# Antibody design against a bacterial cupin domain-containing protein

Target sequence: MSFTTLASLPAKEIFGGAVRGHYAHLERLTIGEVALQPNTTIPLHQHPHEQVTYVVEGRFQFTIGTETTVLGPGMAALIPGGVMHGGTTLTACRVIDLFSPVREDYR

Starting antibody Fv, numbered sequentially along each chain: VH: QVQLVQSGAEVKKPGASVKVSCKVSGYTITDRPMHWVRQAPGKGLEWMGGFDTSYGEAIYAQKFQGRVTMTEDTSTDTAYMELSSLRSEDTAVYYCATVKLLMGFIIRMDPWGRGTLVTVSS VL: QSALTQPPSASGSPGQSVTISCTGTSSNIGLQGLVSWYQQHPGKAPKLMIYEVTKRPSGVPDRFSGSKSGNTASLTVSGLQAEDEADYYCSSYEGPVGTLVFGTGTKVTVL

Here is the predicted structure of the unmutated complex.
Amino acid sequence: MSFTTLASLPAKEIFGGAVRGHYAHLERLTIGEVALQPNTTIPLHQHPHEQVTYVVEGRFQFTIGTETTVLGPGMAALIPGGVMHGGTTLTACRVIDLFSPVREDYR
Amino acid sequence: QVQLVQSGAEVKKPGASVKVSCKVSGYTITDRPMHWVRQAPGKGLEWMGGFDTSYGEAIYAQKFQGRVTMTEDTSTDTAYMELSSLRSEDTAVYYCATVKLLMGFIIRMDPWGRGTLVTVSS
Amino acid sequence: QSALTQPPSASGSPGQSVTISCTGTSSNIGLQGLVSWYQQHPGKAPKLMIYEVTKRPSGVPDRFSGSKSGNTASLTVSGLQAEDEADYYCSSYEGPVGTLVFGTGTKVTVL
């Protein structure tokens, strides 16, 4: 499938629906569009996949390693593989997540 | 149906090592990470660690760091847990179980193998 | 490292309800904790009864329900049956994502 609407794909939810994502996969890449409720904490975690989190809407206080900043629209977190990251939404947020290699655990 | 088939019971002396196997059938081992949990006689469940078969890394509970190795063989769909420098306190049933991850969080752990009894006695 | 605290035992008569608590900290259950519950009959492997705090795997009856408030999760077994007599364990992540801790276990007796 060459073209898709992410929102039409099956949703993946965690934390009682406070985080809701729709994901599409190539062989080596995953893209997700994720809606997060206000004041939602994503506990610090890590994975081998490199990640980019691009903020489309909202204000997202984001931590990478020991650094914390507030991401707004047009800003991105660039997360190397194996690096601890997480954050707390200050408002409702919509973000684009990119992963490489593909997130098999999301399929 | 997915099944986890574990190796048979073992009797070991203190100071030895044991390697328990867990063969997956019904899917490939790379589809879901394998984790290991033990239970001493009359005691509760104790998480030992888990292997993410997607890229070949394991995370171990701190208690077992330095004594445990968890590996997988994708050609045979078999996971292994090796525990070294055995003590009598290591007498337990050792279970394998698969996990589902989302955003790096374990959201469920099933199915489970039937367990492998390891007895450490002199 | 640290276990989640459960009462060592609980009991009820057939048809009654039993609630089992599982107490952690603000860094696990209290911080978006993903609580699971397991039933274990003697000599058997644990069976997943509840995951993600409230969800039931296929084949688990709806008389098993889970909830969470603050640092404490609860499993309620309603309409108790003799087959519900077993040990019950909770779990949550602890520390880095990808790690787990189990509760101390609760033996449920059906009177």

The structures and binding effects described here are computed predictions, not measurements.

## The patch around target I14 and F15

The first candidate carries L:L34F, and predicted binding is much weaker than for the starting design. In light-chain CDR-L1, L:L34 packs against target I14 and F15 (H: and L: mark the antibody's heavy and light chains, and target residues have no prefix). Phenylalanine leaves the complex without a reliable pose. It is still hydrophobic, so its bulk or shape is the likely problem.

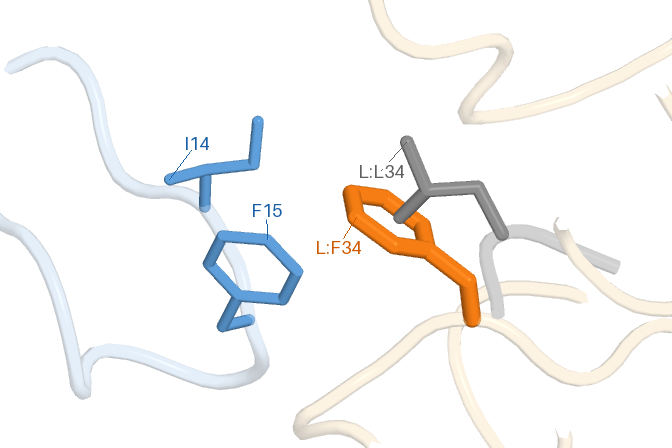
L:L34F beside I14 and F15, with the old side chain in gray, the new one in orange and target residues in blue. In every panel, a dashed line is a polar contact in that particular model; the text counts only contacts that most of the models share.

H:L102D is computed to be strongly unfavorable. The leucine, in CDR-H3, rests on K12, I14 and Y106, while the aspartate version cannot be placed with confidence. Although K12 is positive, this position probably needs nonpolar contact, which a short, charged side chain cannot supply.

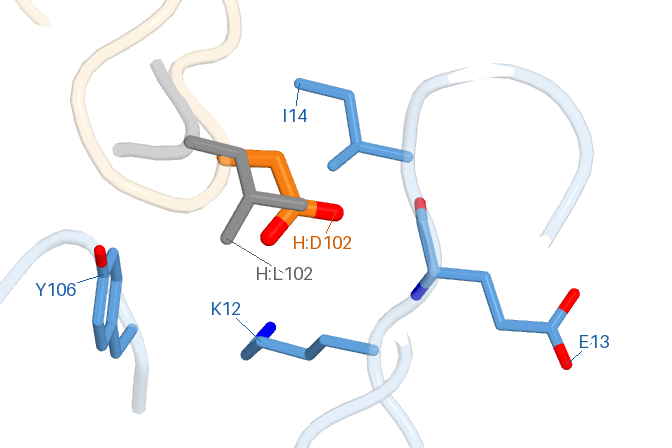
H:L102D with target K12, E13, I14 and Y106.

With L:L34N, predicted affinity falls. Asparagine is close to leucine in size but offers I14 and F15 a polar amide, and the pose again becomes uncertain. Together with the phenylalanine result, this suggests that both shape and hydrophobicity matter here.

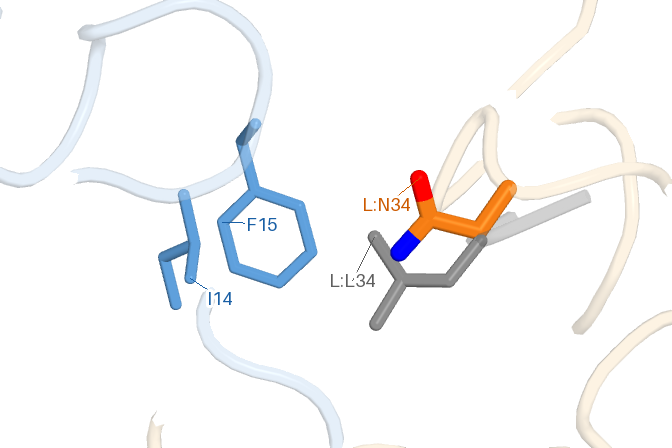
L:L34N next to target I14 and F15.

H:F105H is predicted to weaken binding sharply. The phenylalanine of CDR-H3 spans I14, F15, P43 and H45, and no dependable pose emerges with histidine. A smaller, more polar ring presumably suits this largely nonpolar surface poorly.

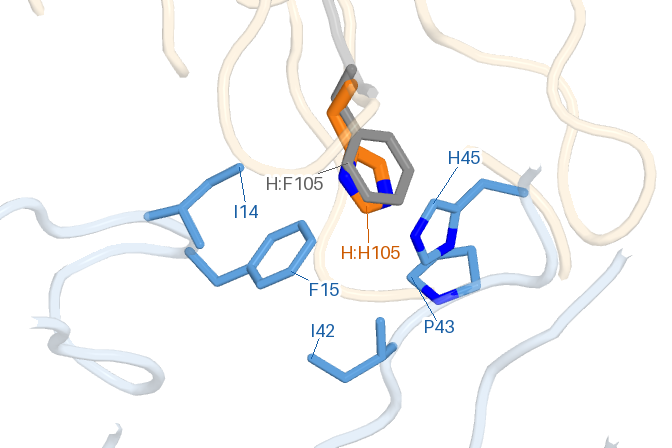
H:F105H among target I14, F15, I42, P43 and H45.

L:L31F is predicted to be harmful. In CDR-L1, the leucine lies against T41 and P43. Phenylalanine keeps P43 but trades T41 for F15, and H:F105 loses its contact with H45. The larger ring may disturb its neighbors' fit.

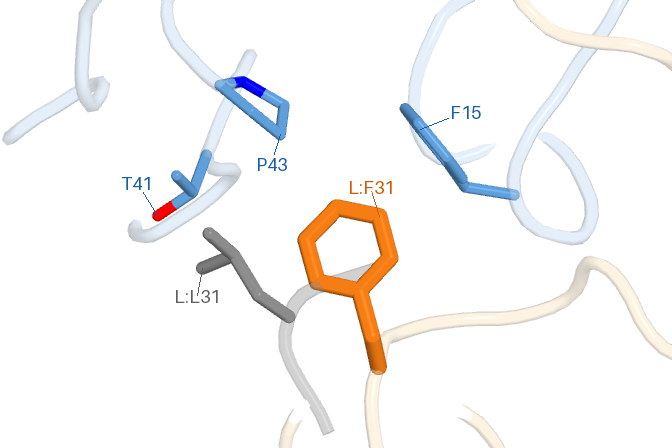
L:L31F with target F15, T41 and P43.

For H:F105I+H:I107T, predicted binding is weaker. The pair removes the ring that covers I14, F15, P43 and H45 and puts a polar threonine where H:I107 grazes I14. The resulting pose is uncertain. Reduced nonpolar contact is a plausible cause, though the two effects cannot be separated.

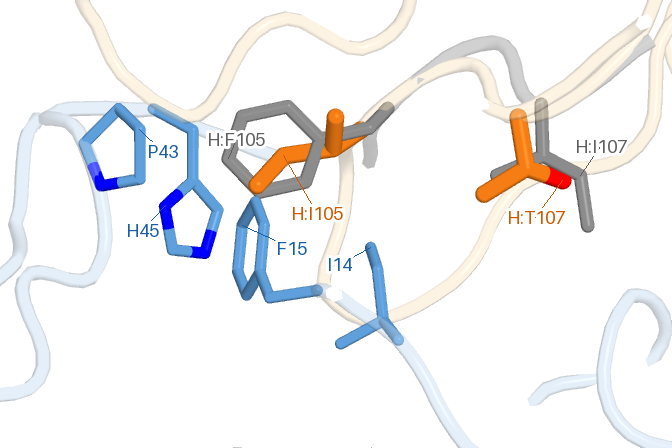
H:F105I+H:I107T with target I14, F15, P43 and H45.

## CDR-H2 and CDR-L3

H:S54D+L:P96N is computed to be favorable, and this candidate replaces the starting design as the running best. In CDR-H2, the serine only brushes E104, whereas the aspartate packs on P48, despite lying near the like charge of D105. Position L:96, in CDR-L3, has no lasting target contact before or after. Elsewhere, L:Q32 gains packing on T41 as L:L31 loses it. The P48 contact may help, but neither edit can be credited alone.

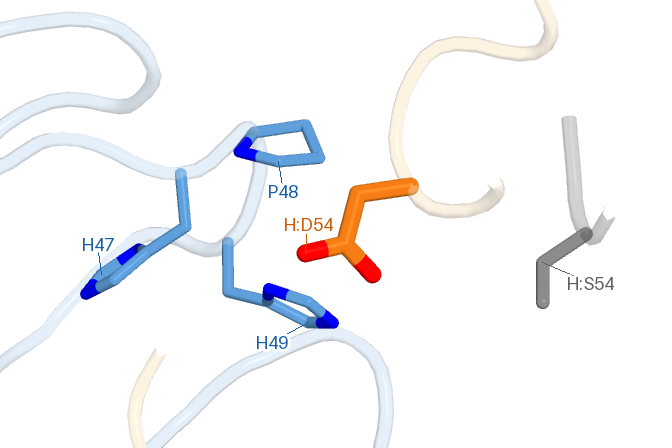
H:S54D near target H47, P48 and H49, with the old binder laid onto the new pose.

## The K12 and T41 sides of the patch

Predicted affinity rises with H:L102M, which joins the running best. Leucine in the preceding design and methionine in this one both pack on K12 and I14, so the contacts do not explain the gain. A flexible, unbranched side chain may fit better while keeping the nonpolar character that aspartate lacks.

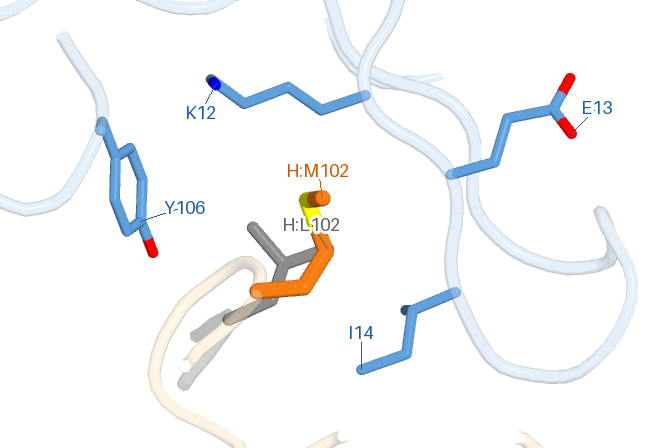
H:L102M alongside target K12, E13, I14 and Y106.

L:Q32L makes predicted binding far weaker. This CDR-L1 glutamine packs on F15, T41 and P43 and hydrogen-bonds to the T41 backbone. Leucine's side chain cannot form that bond, and the model finds no convincing pose. The amide may help hold the loop in place.

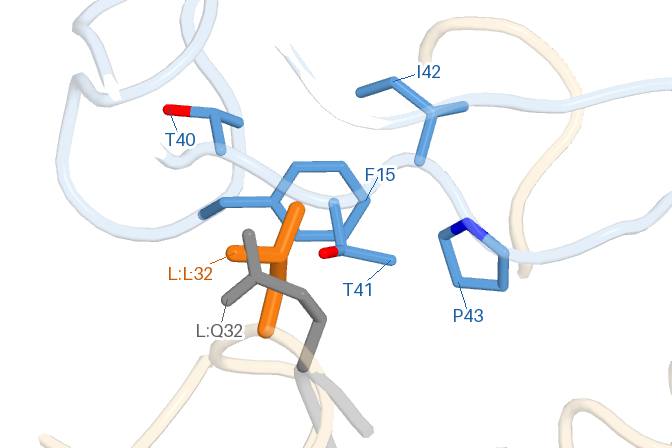
L:Q32L with target F15, T40, T41, I42 and P43.

## Heavy-chain loops between target strands and the H45 loop

H:F105Y is predicted to weaken binding. Tyrosine retains the packing on I14, F15, P43 and H45 and adds hydrogen bonds to H45 and the P43 backbone. L:Y93 also gains one to the L44 backbone, but H:Y55 loses its bond to Q46. The new bonds may not repay the cost of burying a hydroxyl. As with histidine and isoleucine, the result suggests a preference for a wholly nonpolar aromatic ring.

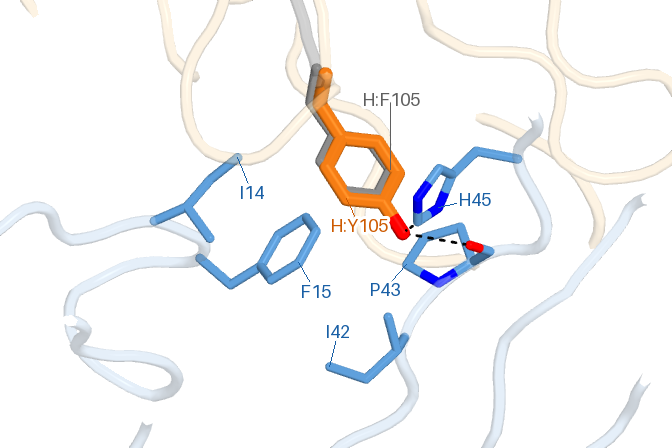
H:F105Y amid target I14, F15, I42, P43 and H45.

H:G104W is predicted to be very harmful. The CDR-H3 glycine makes only glancing contact with R103, D105 and Y106. Tryptophan packs along H45, Q46, H47, P48, H49 and R103 and hydrogen-bonds to the Q46 backbone, while the bond from H:Y55 to Q46 disappears. Despite its broad contact, the indole may crowd the site, or the loop may need glycine's backbone freedom.

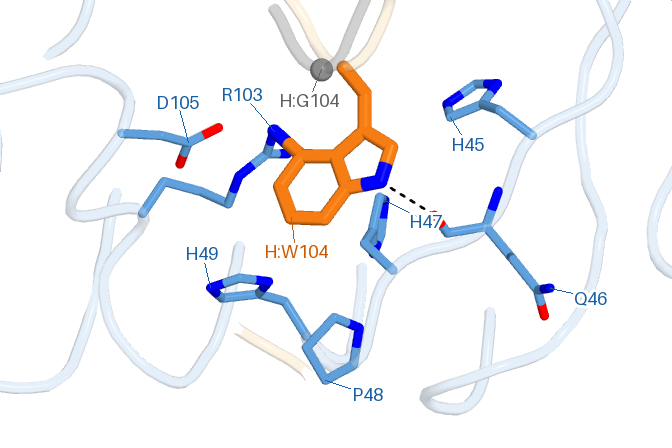
H:G104W with target H45, Q46, H47, P48, H49, R103 and D105.

H:M103Y is computed to be unfavorable. In CDR-H3, the methionine lies across K12, E13, I14, V19, Y23 and Y106. Tyrosine keeps these partners and adds hydrogen bonds to Y23 and the backbones of K12 and G21, so the contacts alone do not account for the loss. A rigid ring may adapt to this surface less well than methionine.

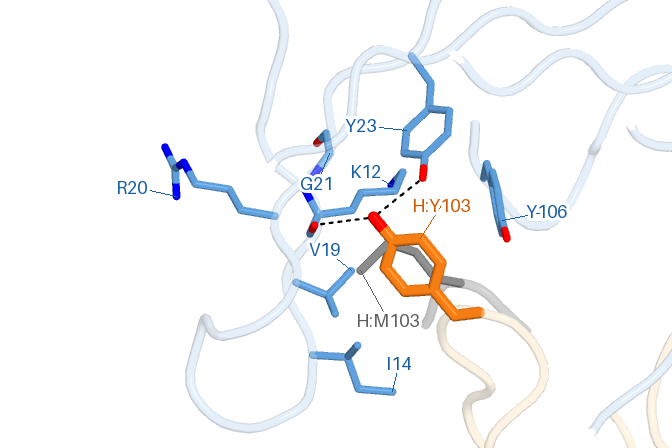
H:M103Y with target K12, I14, V19, R20, G21, Y23 and Y106.

H:Y55W leaves predicted affinity about the same, and tyrosine stays in the running best. That CDR-H2 tyrosine packs on Q46, H47 and P48 and hydrogen-bonds to Q46 and the H47 backbone. Tryptophan gives up the bonds and packs on H47, P48 and G82. Its broader ring may compensate for the lost polar contacts.

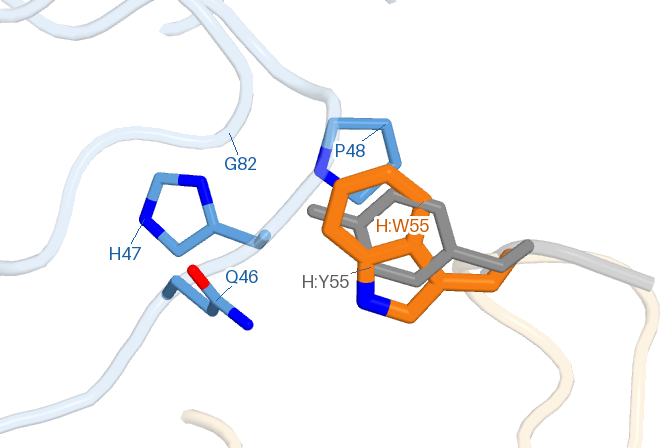
H:Y55W beside target Q46, H47, P48 and G82.

## Light-chain loops around the site

With L:G98R, predicted binding is stronger, and the edit is carried into the running best. The CDR-L3 glycine has no persistent target contact, and the arginine sits near R103, another positive charge. H:M103 also loses its packing on Y106, and L:V97 its packing on H45. None of this explains the improvement, which might instead reflect a change in the loop's shape.

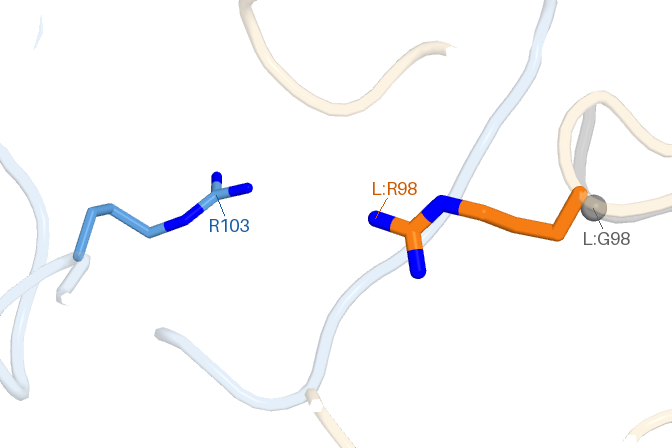
L:G98R near target R103.

L:Q32L, now made on the design carrying L:G98R, is predicted to be harmful again. This time leucine is seen packing on P43, but glutamine's contacts with F15 and T41, including the backbone hydrogen bond, are gone. Both results point to the value of an amide that can reach T41.

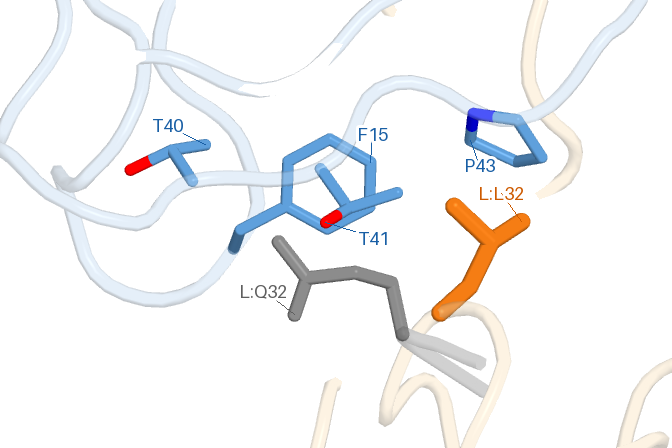
L:Q32L beside target F15, T40, T41 and P43.

Predicted affinity falls steeply with L:E52L. The CDR-L2 glutamate only skims E13, I14 and F15, and leucine makes no steady contact with the target. H:M103 regains packing on Y106 but loses E13, H:M102 loses I14, and H:F105 loses H45. The glutamate may therefore act indirectly, supporting the placement of CDR-H3.

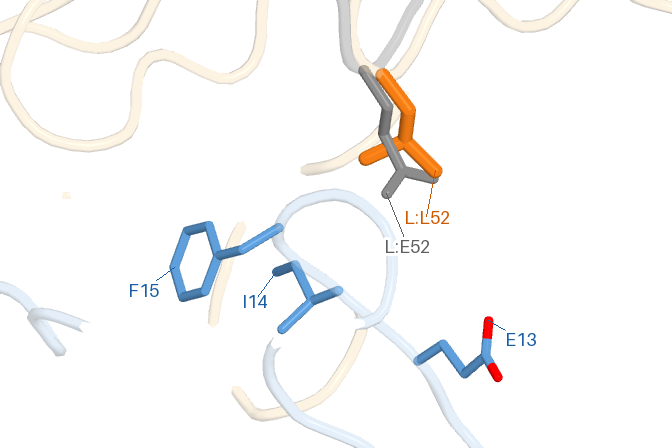
L:E52L with target E13, I14 and F15.

L:L34I+L:E52D is computed to be unfavorable. Isoleucine packs on I14 and F15 as leucine does. Aspartate, in place of the lightly touching glutamate, packs on F15 and hydrogen-bonds to the backbones of F15 and G16, and L:K55 gains a salt bridge to E13. However, H:Y55 loses its packing on H47, and L:L31 on P43. The antibody may shift toward one side of the site at the other's expense, but which edit is responsible is unresolved.

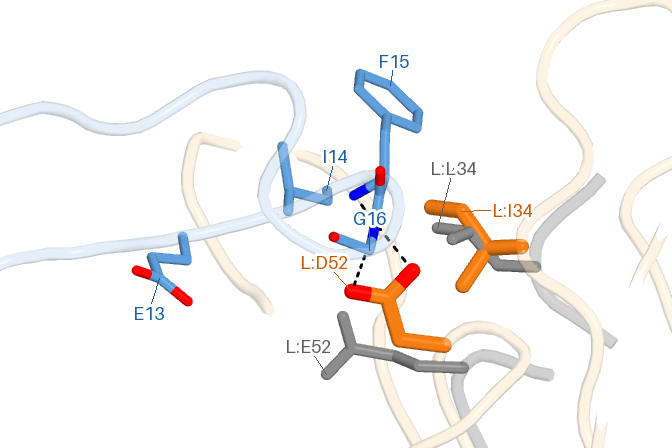
L:L34I+L:E52D with target E13, I14, F15 and G16.

## The interface as a whole

The best design overall carries H:S54D+H:L102M+L:P96N+L:G98R. Its interface is modelled with confidence, and its predicted binding is much stronger than the starting design's.

Final sequence: VH: QVQLVQSGAEVKKPGASVKVSCKVSGYTITDRPMHWVRQAPGKGLEWMGGFDTDYGEAIYAQKFQGRVTMTEDTSTDTAYMELSSLRSEDTAVYYCATVKLMMGFIIRMDPWGRGTLVTVSS VL: QSALTQPPSASGSPGQSVTISCTGTSSNIGLQGLVSWYQQHPGKAPKLMIYEVTKRPSGVPDRFSGSKSGNTASLTVSGLQAEDEADYYCSSYEGNVRTLVFGTGTKVTVL

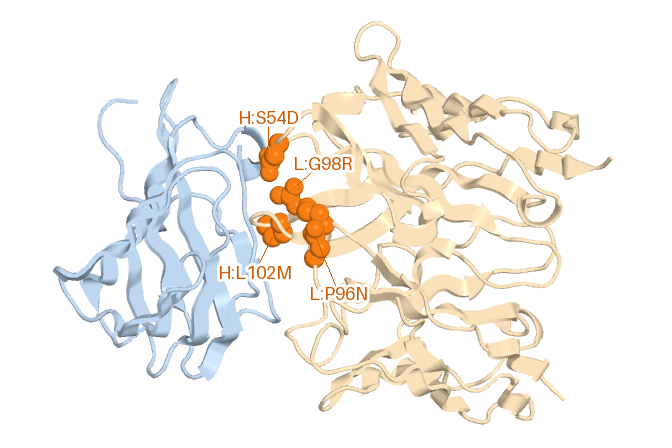
The whole final complex, with the target in pale blue, the binder in pale orange and the side chains that differ from the start as orange spheres.

The predictions favor closely fitted nonpolar side chains over target I14, F15 and P43: phenylalanine at H:105 and leucine at L:31 and L:34, with H:I107 also resting on I14. Along the strand bearing K12 and I14, they favor flexible methionines at H:102 and H:103.

Around that core, they favor glutamine at L:32 for the T41 backbone, glycine at H:104 and glutamate at L:52. Either tyrosine or tryptophan at H:55 covers H47 and P48. Arginine at L:98 and the pairing of H:D54 with L:N96 also improve predicted binding, for less clear reasons.

The predictions argue against adding polarity or charge at L:34, H:102 or H:105, introducing bulky rings at L:31, L:34, H:103 or H:104, and putting leucine at L:32 or L:52. Extra hydrogen bonds or wider contact are not enough by themselves, since several candidates gain them and still lose predicted affinity.